# Mutating a minibinder against a 4'-phosphopantetheinyl transferase superfamily protein

The target is a 4'-phosphopantetheinyl transferase superfamily protein from Micrococcales.

Target sequence: MTGQEENVLGMGTWMTLLGYTEFYADGILSALFEKASREVDVGIQYLLKKEANKAYNTWLARKEALAGVFGVRITELSSWARLDAAIWVRNGIAHGSGGLTRMQKAQEAGKAILVGVPLNEGRLVLSAMSVATCADVCCEFVEELDLATRKELSQS

Starting binder sequence: MREREREREYRRLYGGLGKEDFREFFREVREIARKGKARDSRILRRIAALIAEFRDKLRRYRR

This is the structural model for those sequences.
């Protein structure tokens, strides 16, 4: 596999792993909202559904719903800093084809370092090792989120 | 009724695979990553194969 092929496949794999992590988080949120809806009147069920639909849009929305509605602060999970850095790398992939955006250039490249993604002349370089790190981060996060929500969901 | 239909369809796309299926997928990916050596490009192919297999499971739960 050439370095160019590895980089392209690595970027696609990175995007997919984070996408599936989002699906997992959305599944957790859906279960939490369903449980909450069983305990309230139809009018409040409608409001919870509208709030649930907003929560699936961005990581900011997921954070706010988990913390504000269910008291689950994902920013306190040990994996969060690395996951946040992986999301930052995904933004460079999605919007810059591996080059850093102007806003990303203004930030330190510490997030790329935190998840083991080298920069070569301001461009993200993804490899099998980078993807292995992303996989480890995603696995840790879904396990920690499961543990953080397990008691609340065990009664369903 | 369209809102309720969209919600059921949304849940079929995700809820057809449970939380445990996603966690198991990530555990398998992590296991491949842990056994690989630095710069082992075979990790990418193995992870891509798991992704394809999991994507097929997602499609089977579509309905």
């Amino acid at each position: 596999m050439t370095g160019q092929e590895e980089n392209v496949l690595g970027m696609g794999t990175w995007m997919t792993l984070l996408g599936y992590t989002e699906f997992y988080a959305d599944g957790i949120l859906s279960a939490l909202f369903e449980k909450a809806s069983r305990e309230v009147d139809v009018g409040i069920q409608y409001l919870l559904k509208k709030e649930a639909n907003k929560a699936y849009n961005t990581w900011l929305a997921r954070k706010e719903a988990l913390a504000g509605v269910f008291g689950v602060r994902i920013t306190e999970l040990s994996s969060w800093a690395r996951l946040d850095a992986a999301i930052w790398v995904r933004n460079g992939i999605a919007h810059g084809s591996g080059g850093l955006t102007r806003m990303q250039k203004a930030q330190e490249a510490g997030k790329a370092i935190l998840v083991g993604v080298p920069l070569n002349e301001g461009r993200l370089v993804l490899s099998a090792m980078s993807v292995a790190t992303c996989a480890d981060v995603c696995c840790e996060f879904v396990e920690e989120l499961d543990l953080a929500t397990r008691k609340e969901l065990s009664q369903s | 009724m369209r809102e309720r239909e969209r919600e059921r369809e949304y849940r079929r796309l995700y809820g057809g695979l449970g939380k445990e299926d996603f966690r198991e997928f990530f555990r398998e990916v992590r296991e491949i990553a842990r056994k690989g050596k630095a710069r082992d490009s075979r990790i990418l192919r193995r992870i891509a194969a798991l992704i394809a297999e999991f994507r097929d499971k997602l499609r089977r739960y579509r309905r």

Nothing here is measured at the bench: all structures and effects on binding are a model's predictions.

Trial 1. The binder is modified through R23F and R39N, and its predicted affinity falls. On the binder's second helix, R23 hydrogen-bonds to target Y24 and forms a salt bridge with target D146. Phenylalanine lies against both but can make neither bond. Loop residue 39 only grazes the target, before and after. The lost polar bonds are a plausible cause, though the two mutations cannot be judged separately.

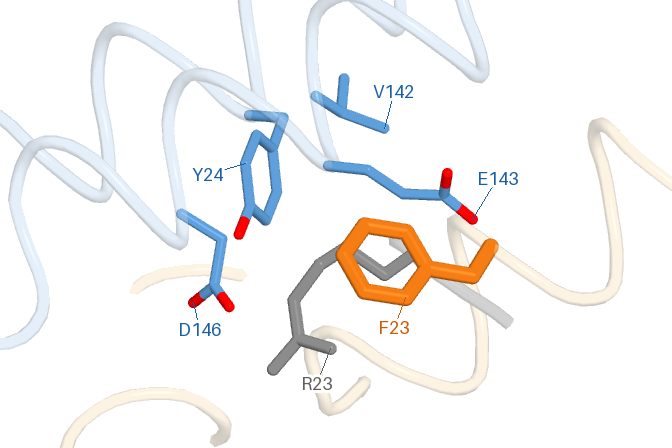
R23F beside target Y24, V142, E143 and D146, with the old side chain gray, the new one orange and target residues blue. The close-ups each come from a single predicted structure, whose polar contacts are dashed; the description keeps to bonds found in a majority of the models.

Trial 2. R30Q: a better binder, by prediction. On the second helix, R30 forms salt bridges with target D136 and E140. Glutamine instead hydrogen-bonds to D136 and rests against it, still touching target C139. A shorter polar side chain may fit more snugly, though binder L44 also gains contact with target G10 and T13. R30Q is carried forward.

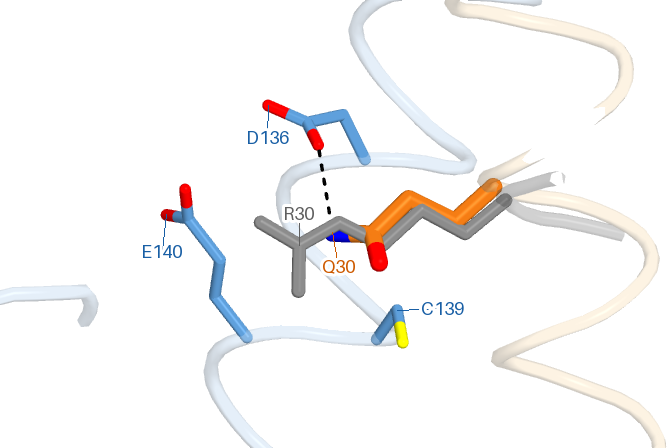
R30Q with target D136, C139 and E140.

Trial 3. After F22M, the binder is predicted to hold the target more loosely than the best design so far does. Binder F22, on the second helix, sits among the target's aromatic Y20, F23 and Y24. Methionine loses touch with F23, suggesting that a flexible chain fills this site less well than a broad ring.

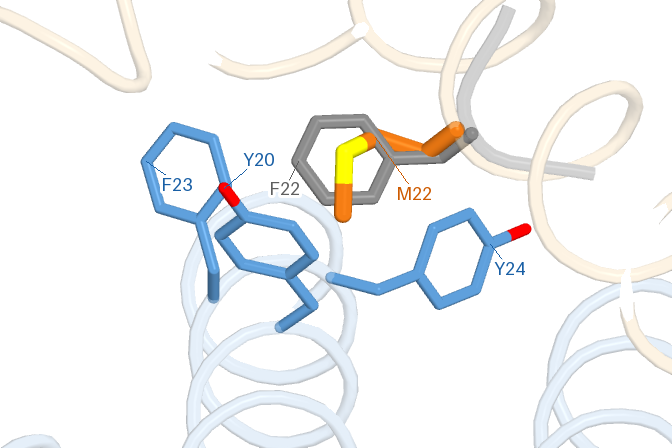
F22M with target Y20, F23 and Y24.

Trial 4. The R23L variant's engagement with the target is expected to fade. Binder R23 now forms salt bridges with target E143 and D146. Leucine gives these up to lie against target C139, V142 and E143, and the binder shifts position. As in trial 1, hydrophobic contact seems a poor substitute for a positive charge beside these acids.

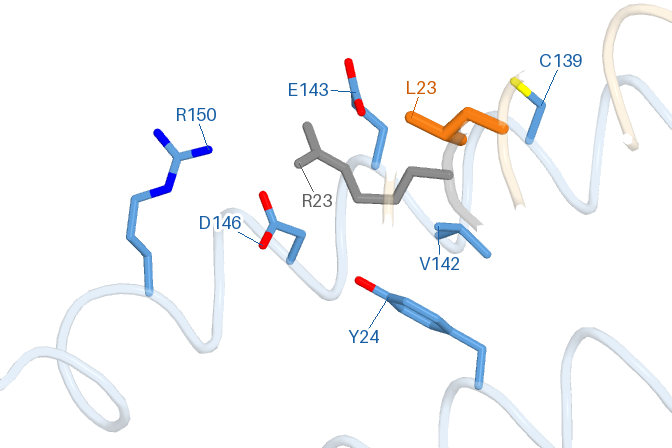
R23L with target Y24, C139, V142, E143, D146 and R150.

Trial 5. The mutation is R34L, and computed affinity drops. Late in the second helix, R34 pairs with target D136 and E140, whereas leucine touches target M129 and A132. The binder repositions, and its R23 no longer rests against target Y24 and D146. The R34 salt bridges may help keep the helix seated.

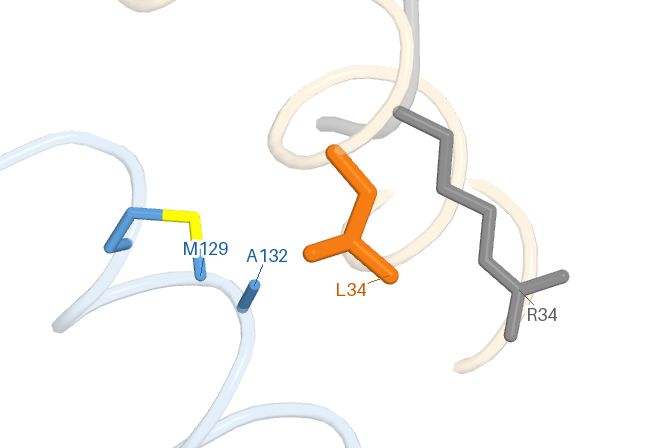
R34L with target M129 and A132, the old binder superimposed on the new pose.

Trial 6. Q30M: a weaker binder in the model. Methionine touches target D136 and C139 just as glutamine does, but cannot donate the hydrogen bond to D136. Since the side chains are similar in size, glutamine's polar tip probably matters.

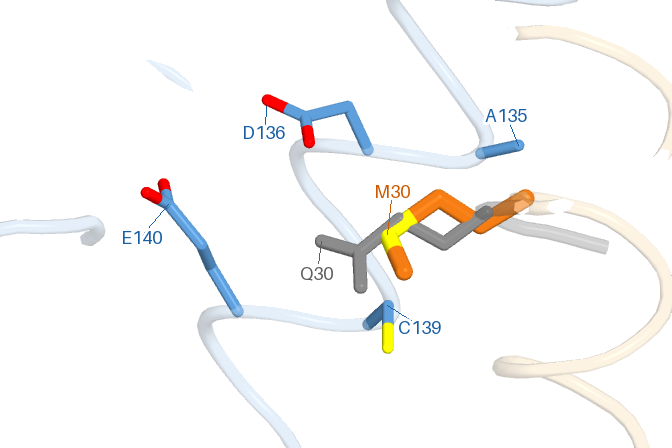
Q30M with target A135, D136, C139 and E140.

Trial 7. After E7R, the binder's predicted grip is about as tight as that of the best design so far. On the first helix, E7 only brushes target Y56, and arginine finds no lasting partner. The reversed charge apparently has little to act on, and it is not kept.

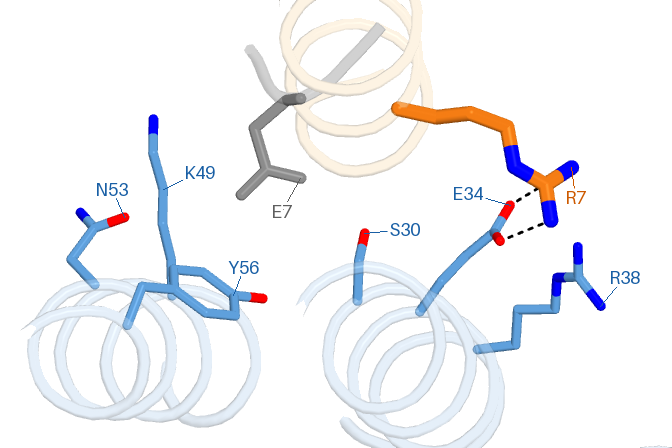
E7R with target S30, E34, R38, K49, N53 and Y56.

Trial 8. The R27L variant's modelled engagement remains steady. This second-helix position trades a salt bridge with target E143 for simple packing against it, while binder F26 gains contact with target L17. Either the bridge is dispensable or new packing offsets its loss. The binder retains R27.

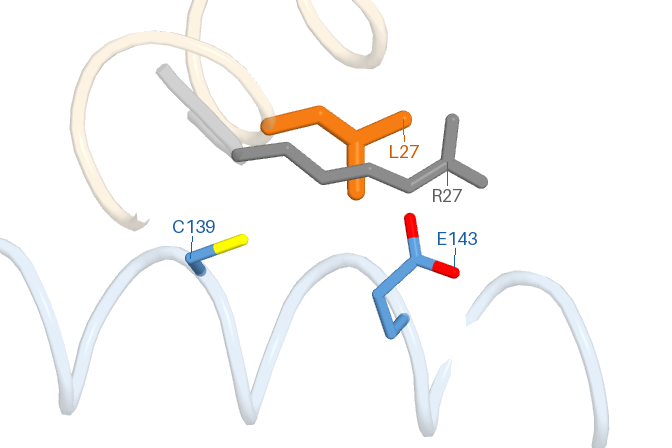
R27L with target C139 and E143.

Trial 9. The binder is altered by Y14V, and its predicted affinity holds steady. On the first helix, Y14 has no stable target contact at this stage, while valine meets target F23 and G27. The contacts do not explain why this brings no gain, and the mutation is set aside.

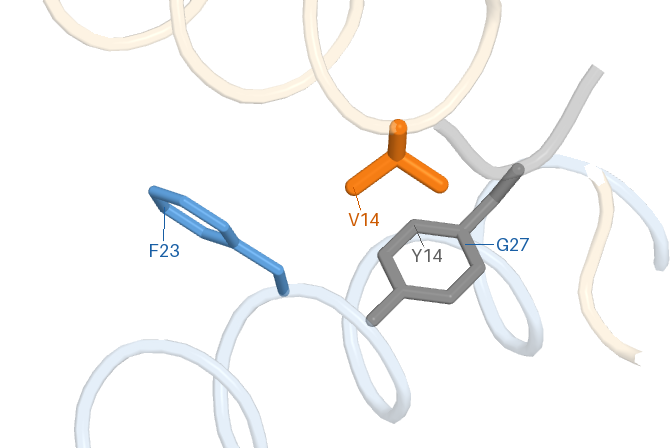
Y14V with target F23 and G27, the old binder superimposed on the new pose.

Trial 10. S41R: essentially no change in predicted binding. On the third helix, S41 scarcely reaches target A128. Arginine hydrogen-bonds to the backbone of target M1 and forms a salt bridge with target E6, but binder R45 loses contact with M1. Bonds near a potentially mobile chain end may be worth little. Serine stays.

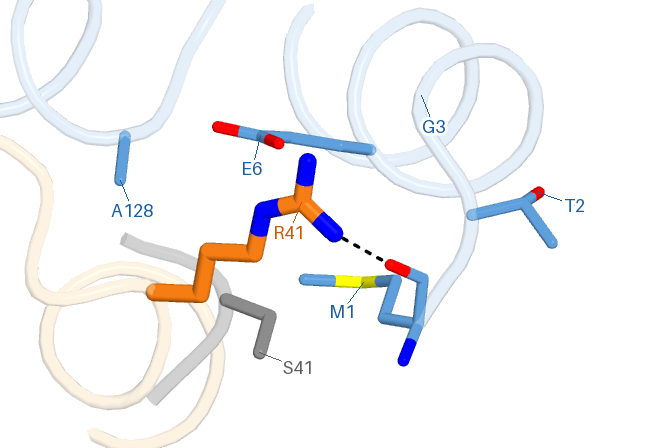
S41R with target M1, T2, G3, E6 and A128.

Trial 11. With Y14F, the binder is expected to hold on about as tightly as the best design so far. Without its hydroxyl, the ring settles against target F23, Y24 and G27. As with valine, added contact here brings no clear benefit, so tyrosine remains.

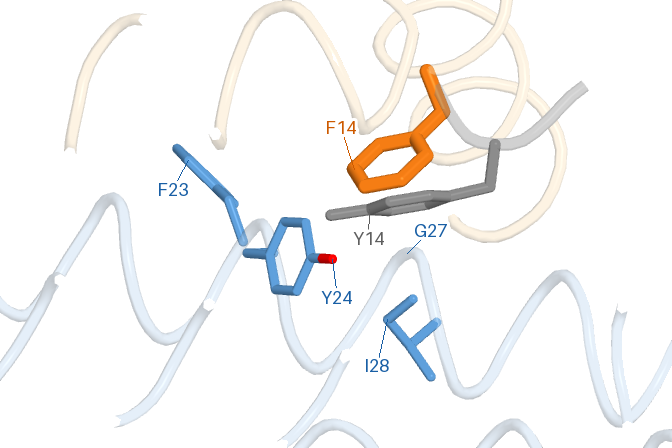
Y14F with target F23, Y24, G27 and I28, the old binder superimposed on the new pose.

Trial 12. The F22W variant's computed engagement stays level. Tryptophan preserves the contacts with target Y20, F23 and Y24. Read alongside the methionine result, this suggests that the site prefers an aromatic ring but gains nothing from a larger one. The binder keeps F22.

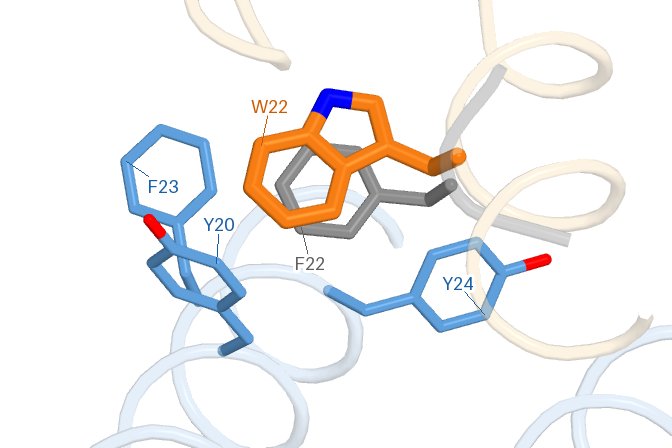
F22W with target Y20, F23 and Y24.

Trial 13. The binder receives Y10F, and its predicted affinity rises. On the first helix, Y10 lies against target F23 and D26, while phenylalanine moves to target Y24 and G27. The binder shifts, bringing its R6 against target L153 and its E9 against target A31, although some second-helix contacts lapse. Removing the hydroxyl may make the ring easier to bury and let the first helix settle closer. Y10F joins R30Q in the best design so far.

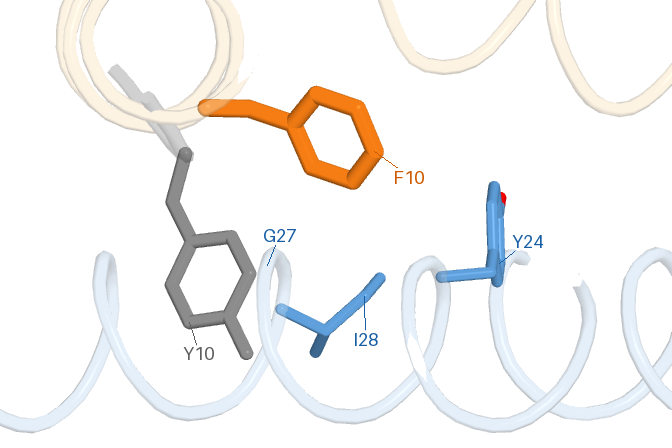
Y10F with target Y24, G27 and I28, the old binder superimposed on the new pose.

Trial 14. Q30E: a far worse binder, as modelled. Glutamate has nearly glutamine's shape, but replaces the hydrogen bond to target D136 with a negative charge beside that acid. Binder R34 also loses its salt bridge to D136, although binder R27 gains one. Charge repulsion is the likeliest reason for so large a drop.

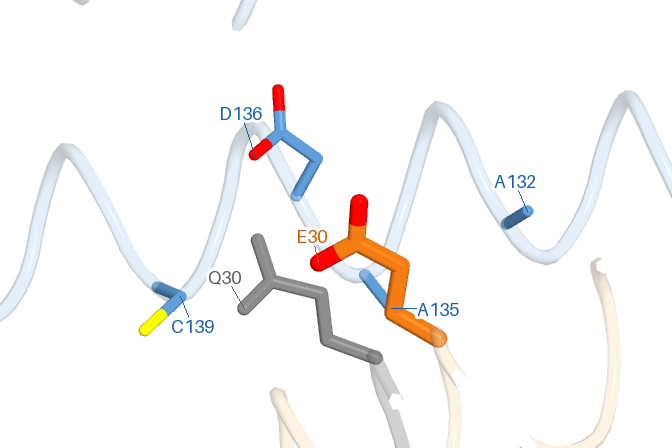
Q30E with target A132, A135, D136 and C139.

Trial 15. After Q30R and L44F, the binder is predicted to grip more tightly than the best design so far. The restored arginine forms a salt bridge with target D136 and touches target A135. On the third helix, F44 keeps leucine's contacts with target E6, L9 and A128, loses V131, and adds M1 and G10. Because arginine fares worse than glutamine in trial 2, it is tempting to credit the larger ring, but the background has changed and L44F is not tested alone. Both mutations are carried forward.

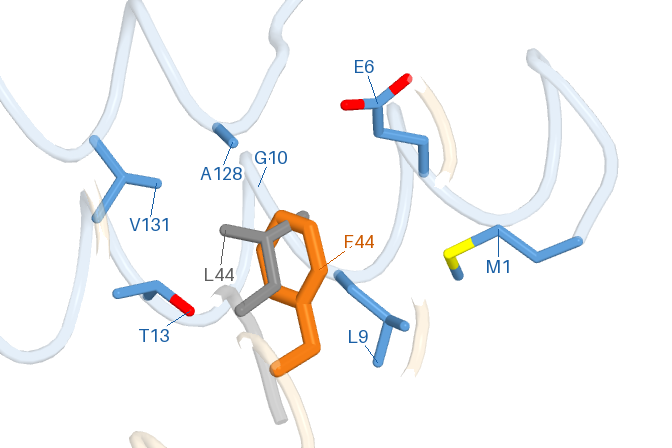
L44F with target M1, E6, L9, G10, T13, A128 and V131.

Trial 16. The E3I variant's predicted engagement weakens. Early in the first helix, E3 forms a salt bridge with target R150, despite lying near the target's acidic D146. Isoleucine makes no lasting contact, suggesting that the bridge is worth more than the nearby repulsion costs. The binder keeps E3.

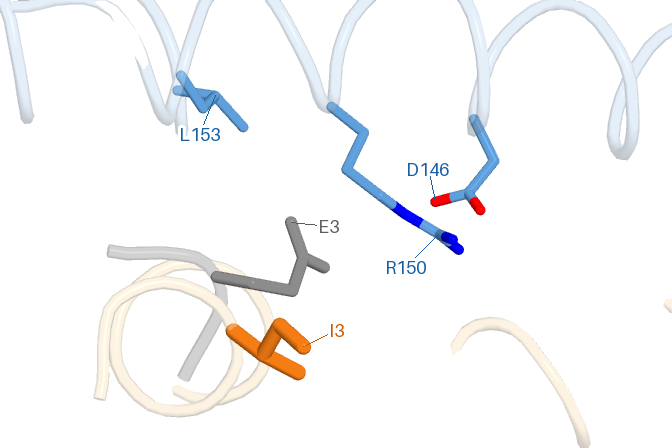
E3I with target D146, R150 and L153.

The best design overall comes from trial 15 and is predicted to bind far better than the start. Since position 30 returns to arginine, it differs only by Y10F and L44F.

Final binder sequence: MREREREREFRRLYGGLGKEDFREFFREVREIARKGKARDSRIFRRIAALIAEFRDKLRRYRR

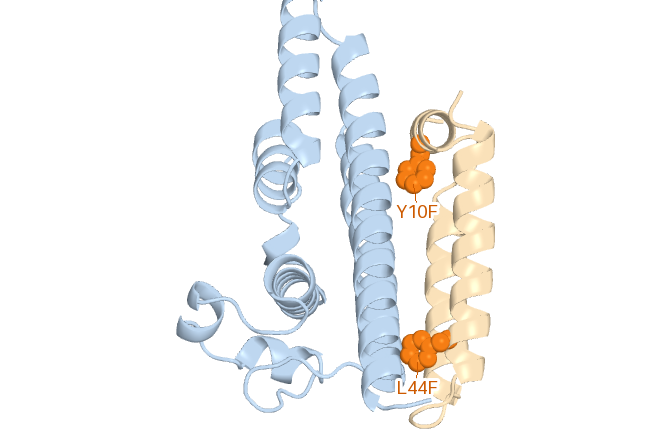
The whole final complex, with the target pale blue, the binder pale orange and the Y10F and L44F side chains as orange spheres.

Against this target, the predictions favor an aromatic core. Binder F22, F25, F26 and F54 gather around target Y20, and position 22 does best with phenylalanine or tryptophan; the others are not varied, so their importance is inferred from contacts. Phenylalanine is favored at binder position 10, against target Y24, G27 and I28. In combination with R30, it is also favored at position 44, near target L9 and G10.

Around that core, the predictions favor complementary polar groups: arginine at binder position 23 facing target E143 and D146, arginine at 34 and a hydrogen-bond donor (glutamine or arginine) at 30 facing target D136, and glutamate at 3 facing target R150. They argue against hydrophobic replacements at these positions and, most strongly, against a negative charge at 30. The mutations tried at binder positions 7, 14, 27 and 41 make little difference, so a new contact alone is no promise of tighter predicted binding.